# Shaping a minibinder against an Enterococcus DUF3958 protein

The starting design is a largely helical minibinder of 90 residues that finds no well-defined position on its target, a DUF3958 family protein from Enterococcus. Every structure and binding outcome described here is computed, and none is measured.

Target sequence: MTENIADKELELNGQLRLINEQREENYTSLRKLDESERFIQDVYAMEQHFLTDLSEVFHTSDSAQFLHDSEQEHRECKHRSFTQLEEQFEALQQEKLTLVEKENDLLDERSTMLQRKDAADEY

Starting binder sequence: SVEELFRRLREYRRELRRERGEADDDAEDELDAFDSLFDALEDLIKKLASNDDFDIDDDPGIRVIAVLERMMSVIIRLIRFLIRRARRRR

Predicted complex (target, then binder):
């Protein structure tokens, strides 16, 4: 029985270490995703400005239909990109919440087991 | 790849600059505006290439590269259009 408690304590401490590493990776991923989103917003803003400038120069030429099609493609790809980024952000936020819950559960389990160990050692 | 897109962009920009002296006054304005847009796009590409936080193989990097490839495709299609138009006017 004491041997089982010692094995369980080692297992819990290992699981808590793994959770801490996963929380750090999650935090880093959230930060990188936020930085990537800002950068991608800037890229799409430059693409829009680029297409607008071309349309002003070429509004009365044979290229007008080609530029109209390019603006449509820009809007569609932008929508897909931000939809995918939003999905990734939501997934990472849910992972964050799950890791916090798992950590709390493991901390509670360890606290309970340590209370049992202290009671056993008094004898 | 990003390197291949840079090579193609530089190649087409050189072709556009070579054709510039054959354009009429209206086409010259279009080429001047296009040269300014090339300079702005090249600055963006330099910023993308210098960003150490991006990994082309991870998902955020793939998304940014897809956007860059689309912008380069628009430029390449316009360069081909302008070159064909200049050749028809000869």
């Amino acid at each position: 029985m004491t041997e089982n408690i010692a094995d369980k304590e080692l297992e819990l401490n290992g699981q808590l270490r793994l959770i801490n590493e996963q929380r750090e990776e999650n935090y880093t991923s959230l930060r990188k995703l936020d930085e990537s989103e800002r950068f991608i917003q800037d890229v799409y803003a430059m693409e829009q400005h680029f297409l607008t400038d071309l349309s002003e120069v070429f509004h009365t030429s044979d290229s007008a239909q080609f530029l109209h099609d390019s603006e449509q493609e820009h809007r569609e790809c932008k929508h897909r990109s931000f939809t995918q980024l939003e999905e990734q952000f939501e997934a990472l936020q849910q992972e964050k919440l799950t890791l916090v819950e798992k950590e709390n559960d493991l901390l509670d389990e360890r606290s309970t087991m340590l209370q049992r160990k202290d009671a056993a050692d008094e004898y | 790849s990003v390197e291949e897109l840079f090579r193609r962009l530089r190649e087409y920009r050189r072709e556009l600059r070579r054709e510039r002296g054959e354009a009429d006054d209206d086409a010259e304005d279009e080429l001047d505006a296009f040269d300014s847009l090339f300079d702005a796009l090249e600055d963006l590409i330099k910023k993308l290439a210098s960003n150490d936080d991006f990994d082309i193989d991870d998902d955020p990097g793939i998304r940014v590269i897809a956007v860059l490839e689309r912008m380069m495709s628009v430029i390449i299609r316009l360069i081909r259009f302008l070159i064909r138009r200049a050749r028809r006017r000869r």

Each candidate is made from the current lead, the best design so far, and compared with it. All changes are in the binder.

## 1. M71Q

This change replaces a hydrophobic methionine in binder helix 3 with a polar residue of similar length. With the starting design unplaced, M71 has no assignable partner. The candidate is predicted to bind worse. It also lacks a reliable pose, so contacts cannot explain the difference.

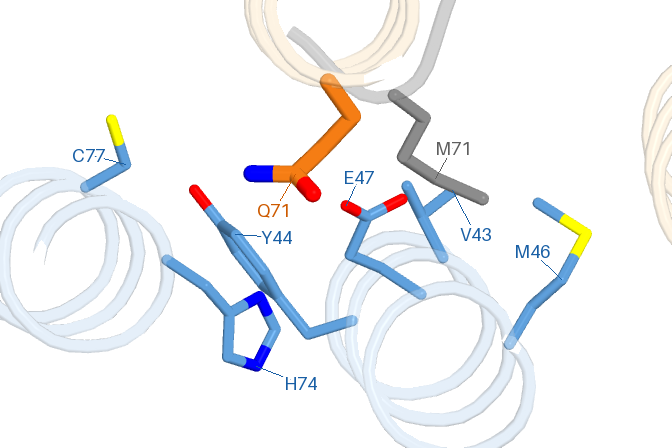
M71Q near target V43, M46 and E47, with the old side chain gray, the new one orange and target residues blue. Each close-up shows one of several predicted models, with close polar atoms joined by dashes; the discussion ignores those that don't recur across predictions.

## 2. R63V, V67S and M71Q

M71Q returns with two more helix 3 changes, one removing a charge and one adding a hydroxyl. None of the old residues has a defined contact. The combination is predicted to be neutral, and the starting design remains the current lead. The added changes may offset M71Q, but there is still no settled interface to show how.

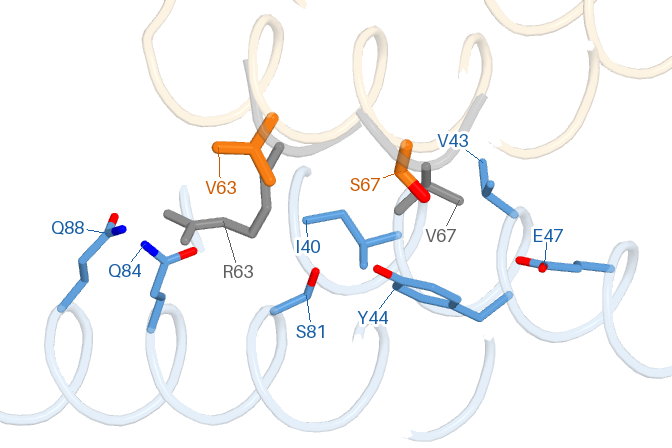
R63V and V67S with target V43, Y44, E47, S81 and Q84.

## 3. K47E, R70Y and L78Y

A charge is reversed in helix 2, and two tyrosines enter helix 3, again at positions with no established partners. The calculation disfavors the set. The binder's placement stays uncertain, and no single change can be blamed.

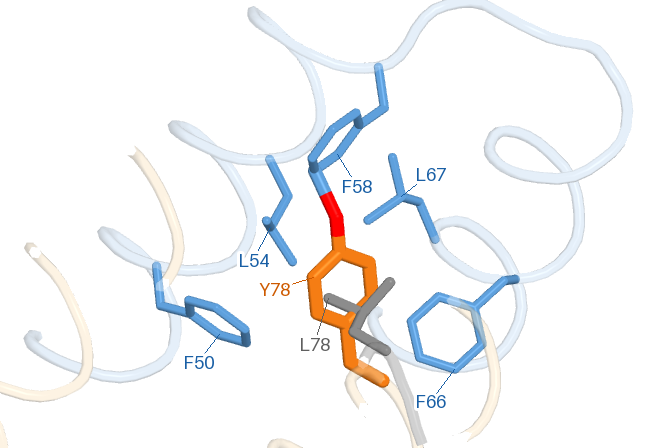
L78Y with target F50, L54, F58 and F66.

## 4. L37Y, P60A and V74I

A helix 2 leucine becomes tyrosine, while helix 3 trades a proline for alanine and a valine for isoleucine. The old residues have no dependable contacts. This candidate is predicted to bind better and becomes the current lead.

A defined pose now emerges. Y37 rests on target F50 and hydrogen bonds to target D53, I74 meets target F50 and F66, and A60 grazes target S36 and I40. The larger side chains may fill out an aromatic patch, and removing proline may steady the helix, but their contributions cannot be separated.

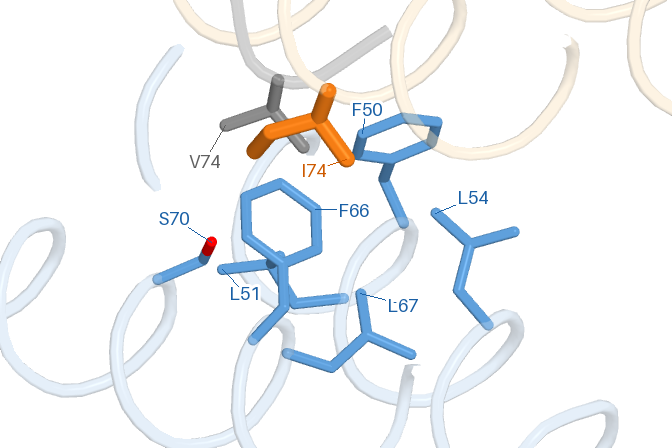
V74I with target F50, L54, F66 and S70.

## 5. D59T, R70Y and L82V

These changes span helix 3. D59 hydrogen bonds to target Q88, R70 forms a salt bridge with target E47 and lies against target E73 and C77, and L82 touches target F58. Replacing them is predicted to weaken binding. The binder loses its defined position, plausibly because polar anchors and hydrophobic bulk are given up together.

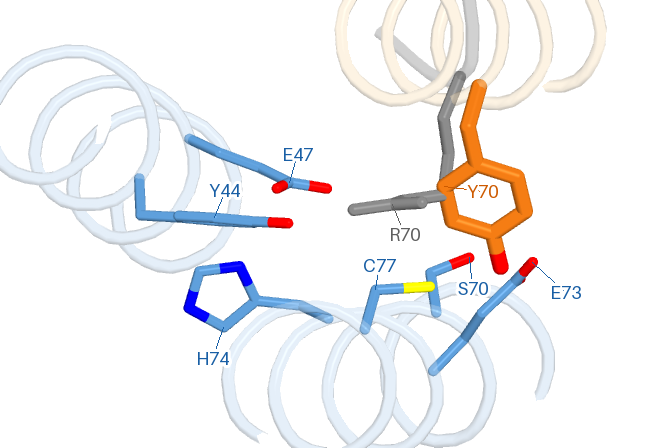
R70Y laid onto the earlier design's pose, with target E47, E73 and C77.

## 6. R70N

Here R70 alone, the partner of target E47, E73 and C77, becomes a short, uncharged amide. The change is predicted to be deleterious. N70 reaches only target C77, and the binder shifts. New contacts appear, including a salt bridge from binder D58 to target K32, but Y37 loses its hydrogen bond to target D53 and I74 leaves target F50. Arginine's reach and charge probably help hold the helices in register.

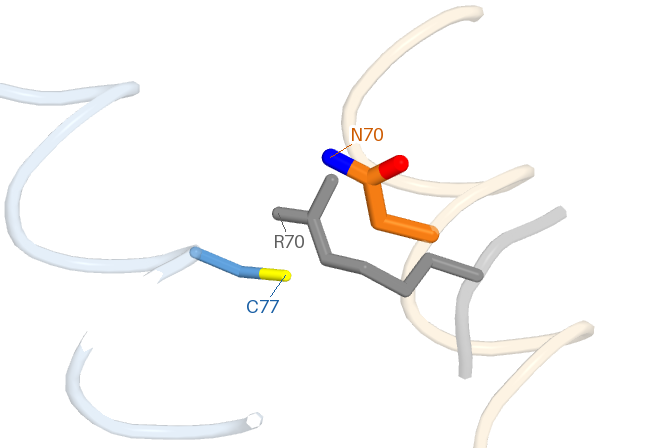
R70N beside target C77, with the old binder laid onto the new pose.

## 7. K47R, V67I and L82Q

In the current lead, K47 just brushes target F39, V67 nestles among target V43, Y44 and E47, and L82 lies on target F58. The candidate is predicted to bind more weakly. No reliable pose remains. Glutamine may be a poor partner for the aromatic ring, or isoleucine may crowd its site, though neither is tested alone.

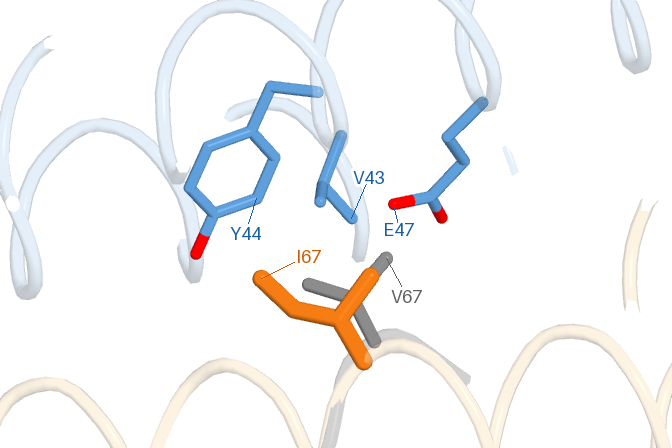
V67I with target V43, Y44 and E47.

## 8. R70F

An aromatic ring replaces the arginine that pairs with target E47 and runs alongside target E73 and C77. The change is disfavored by the calculation, and the binder no longer settles in one place. Since neither a small polar residue nor a large hydrophobic one substitutes for R70, this acidic site seems to call for a long, positively charged side chain.

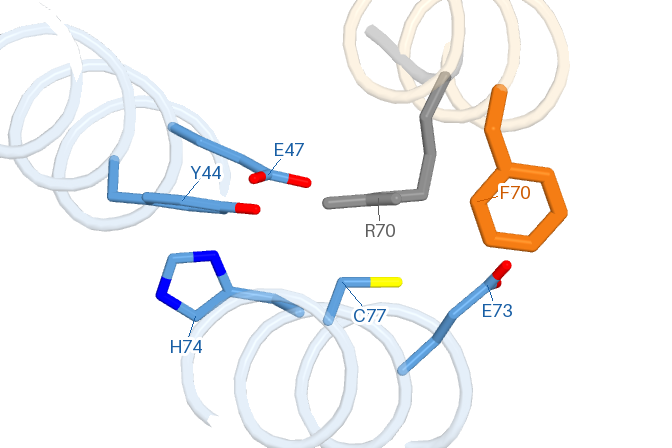
R70F laid onto the earlier design's pose, with target E47, E73 and C77.

## 9. I75K

I75, in helix 3, presses against the ring of target F50. Putting lysine there is predicted to weaken binding. The pose becomes uncertain, probably because a charged group would have to shed water to occupy this hydrophobic site.

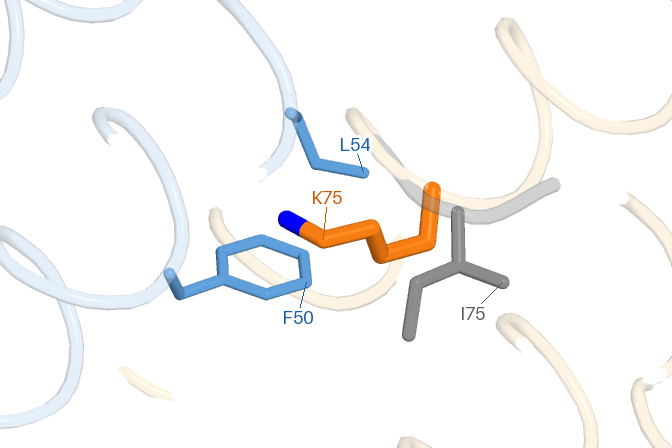
I75K laid onto the earlier design's pose, with target F50 and L54.

## 10. L44M

L44 faces target F39, V43 and M46 from helix 2. Exchanging it for methionine is predicted to be beneficial, and the change is carried forward. M44 keeps those partners and also reaches target D42, while R70 gains a salt bridge with target E73. A longer, unbranched side chain may follow this surface more closely.

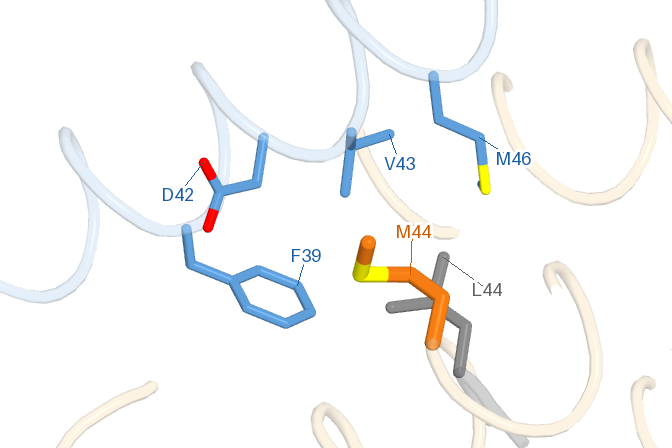
L44M with target F39, D42, V43 and M46.

## 11. V67N, I74A and F81Q

Three hydrophobic residues of helix 3 become polar or smaller. V67 contacts target V43, Y44 and E47; I74 now lies against target F66 and S70; and F81 covers target F58 and S61. The candidate is predicted to bind far worse, and it has no dependable pose. Stripping nonpolar surface from several turns of the helix is the likely cause, although each change's share is unknown.

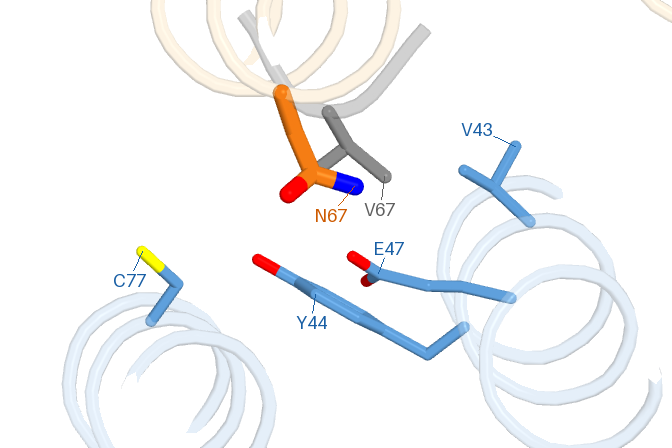
V67N laid onto the earlier design's pose, with target V43, Y44 and E47.

## 12. Y37A and M44Q

Both changes fall in helix 2. Y37 touches target F50 and L54 and hydrogen bonds to target D53, while M44 spans target F39, D42, V43 and M46. Predicted binding is about the same, so the current lead keeps Y37 and M44.

A37 retains only target F50, and Q44 retains target V43 and M46. Elsewhere, binder A40 picks up target M46, and R70 loses its salt bridge to target E73. The contacts do not readily explain this tolerance, but they suggest that neither old side chain is indispensable.

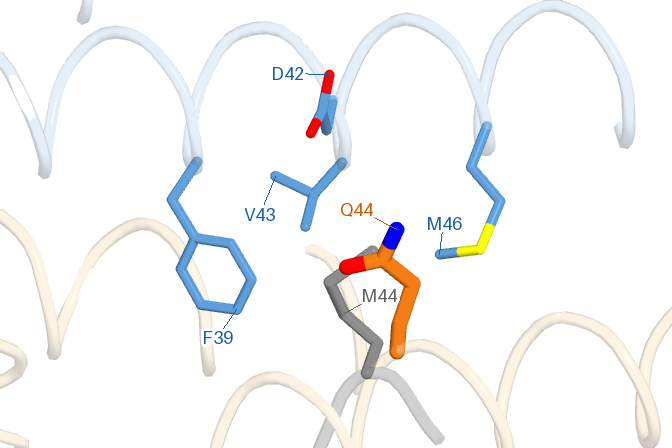
M44Q with target F39, D42, V43 and M46.

## 13. F34Y

This change adds a hydroxyl to a helix 2 ring that sits against target L54 and F58. It is predicted to be strongly deleterious. The binder can no longer be placed with confidence. The site may be too snug for the extra oxygen, or may bury it without a hydrogen-bonding partner.

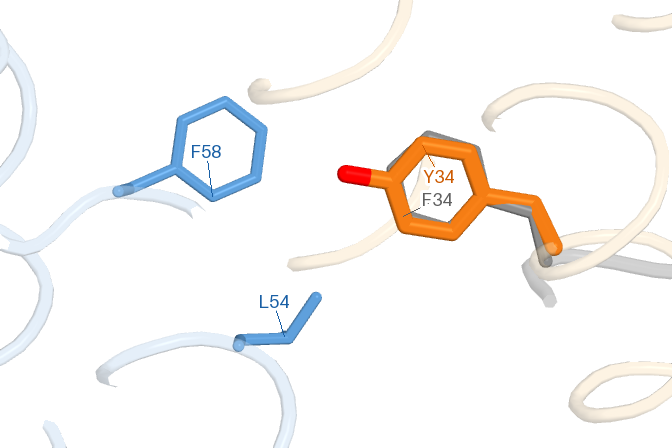
F34Y with target L54 and F58.

## 14. F54R

Binder F54 lies in the loop between helices 2 and 3, touching target S36, F39 and I40. With arginine there, the candidate is predicted to bind more tightly and becomes the current lead.

R54 itself only skims target K32, and binder D53 loses a salt bridge to target R31. However, I56 now meets target F39, D57 makes a backbone hydrogen bond to target S36, and A60 settles against that same serine. The gain probably comes from the loop reseating once the bulky ring is gone.

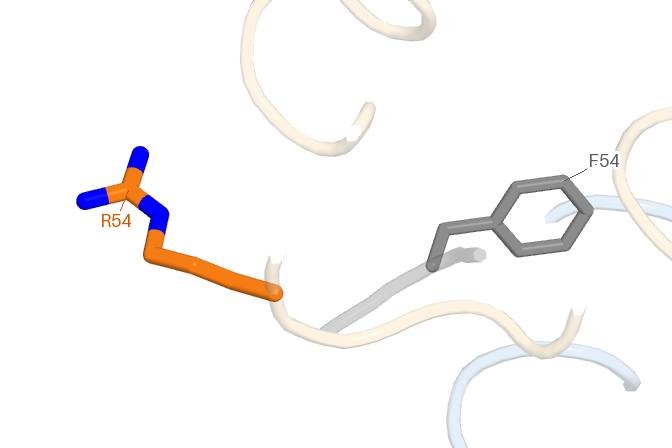
F54R, with the old binder laid onto the new pose and no target residue close enough to be drawn.

## 15. V67S

Serine replaces the valine lodged among target V43, Y44 and E47, this time as the only change. The calculation disfavors it. S67 keeps target Y44 and hydrogen bonds to target E47 but loses target V43. A60 also loses its packing against target S36, as does R63 against target Q84. The new hydrogen bond apparently does not repay the lost nonpolar contact.

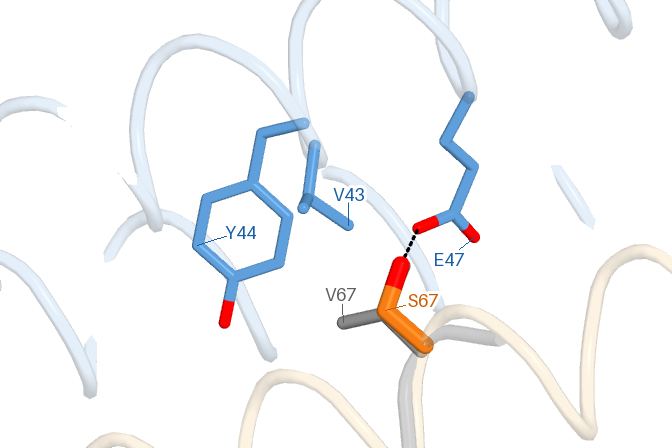
V67S with target V43, Y44 and E47.

## 16. K47W

K47, in helix 2, now leans on target F39. Tryptophan in its place is predicted to weaken binding greatly. W47 still touches target F39, and binder D59 and R63 gain contacts with target Q88 and L85, respectively. Along helix 2, however, A40 and L41 leave target F50, and M44 leaves target D42. The large ring may wedge this helix away from the target.

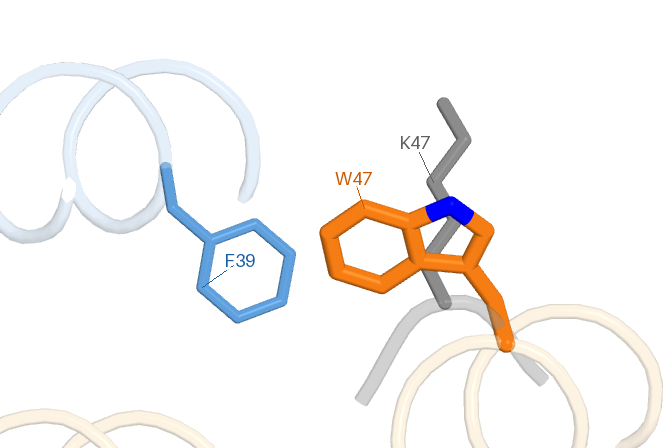
K47W with target F39.

## 17. A33L and V64A

One side chain grows and another shrinks. A33, in helix 2, has no consistent partner, while V64, in helix 3, touches target F39 and V43. Together the changes are predicted to strengthen binding, and both are kept.

L33 reaches target D53, and A64 retains target F39. Y37 gains hydrogen bonds to the backbone of target H49 and F50 but leaves target L54. I74 regains target F50 as binder A40 and L41 lose it. Redistributing bulk may let the helices seat better, though neither change can be credited alone.

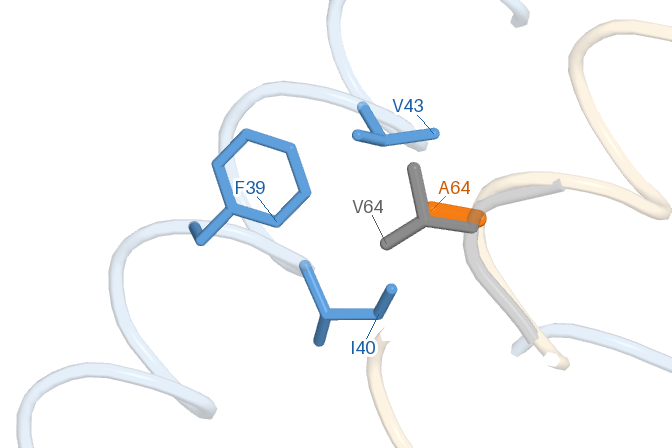
V64A with target F39, I40 and V43.

## The resulting design

Candidate 17 is the best design overall. It carries A33L, L37Y, L44M, F54R, P60A, V64A and V74I, has a confidently modelled interface, and is predicted to bind far better than the starting design.

Final binder sequence: SVEELFRRLREYRRELRRERGEADDDAEDELDLFDSYFDALEDMIKKLASNDDRDIDDDAGIRAIAVLERMMSIIIRLIRFLIRRARRRR

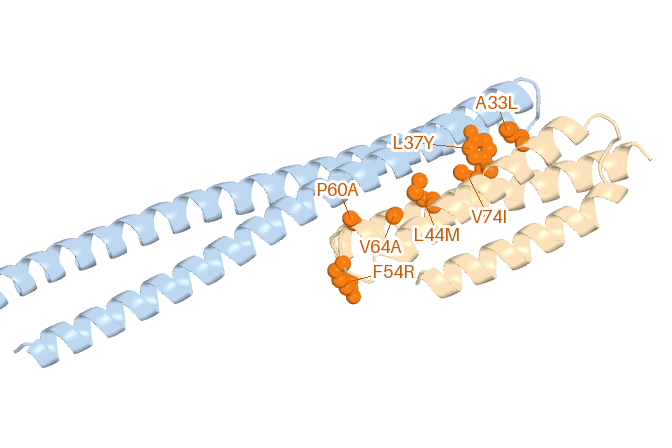
The whole final complex, with the target pale blue, the binder pale orange and side chains that differ from the start as orange spheres.

## What this target wants from a binder

The predictions favor two helices that present a hydrophobic face to target F50, L54, F58 and F66. Binder F34, M71, I74, I75, L78, F81 and L82 cover this patch, and V67 extends the face toward target V43 and Y44. Single changes support phenylalanine over tyrosine at binder position 34, valine over serine at 67, and isoleucine over lysine at 75. Polar groups are best avoided at these sites, even where a hydrogen bond can form.

Beside this face, the predictions favor arginine at binder position 70, where it pairs with target E47, over asparagine or phenylalanine. Binder Y37 and R63 add hydrogen bonds to target D53 and Q84. Methionine is preferred to leucine at binder position 44, although Y37 and M44 can be replaced together at little predicted cost.

Around target S36 and F39, the predictions favor a close approach by binder I56, the D57 backbone and the small A60 and A64. Large aromatic side chains are best avoided here: the calculation prefers lysine to tryptophan at binder position 47 and arginine to phenylalanine at 54, even though both rings touch the target.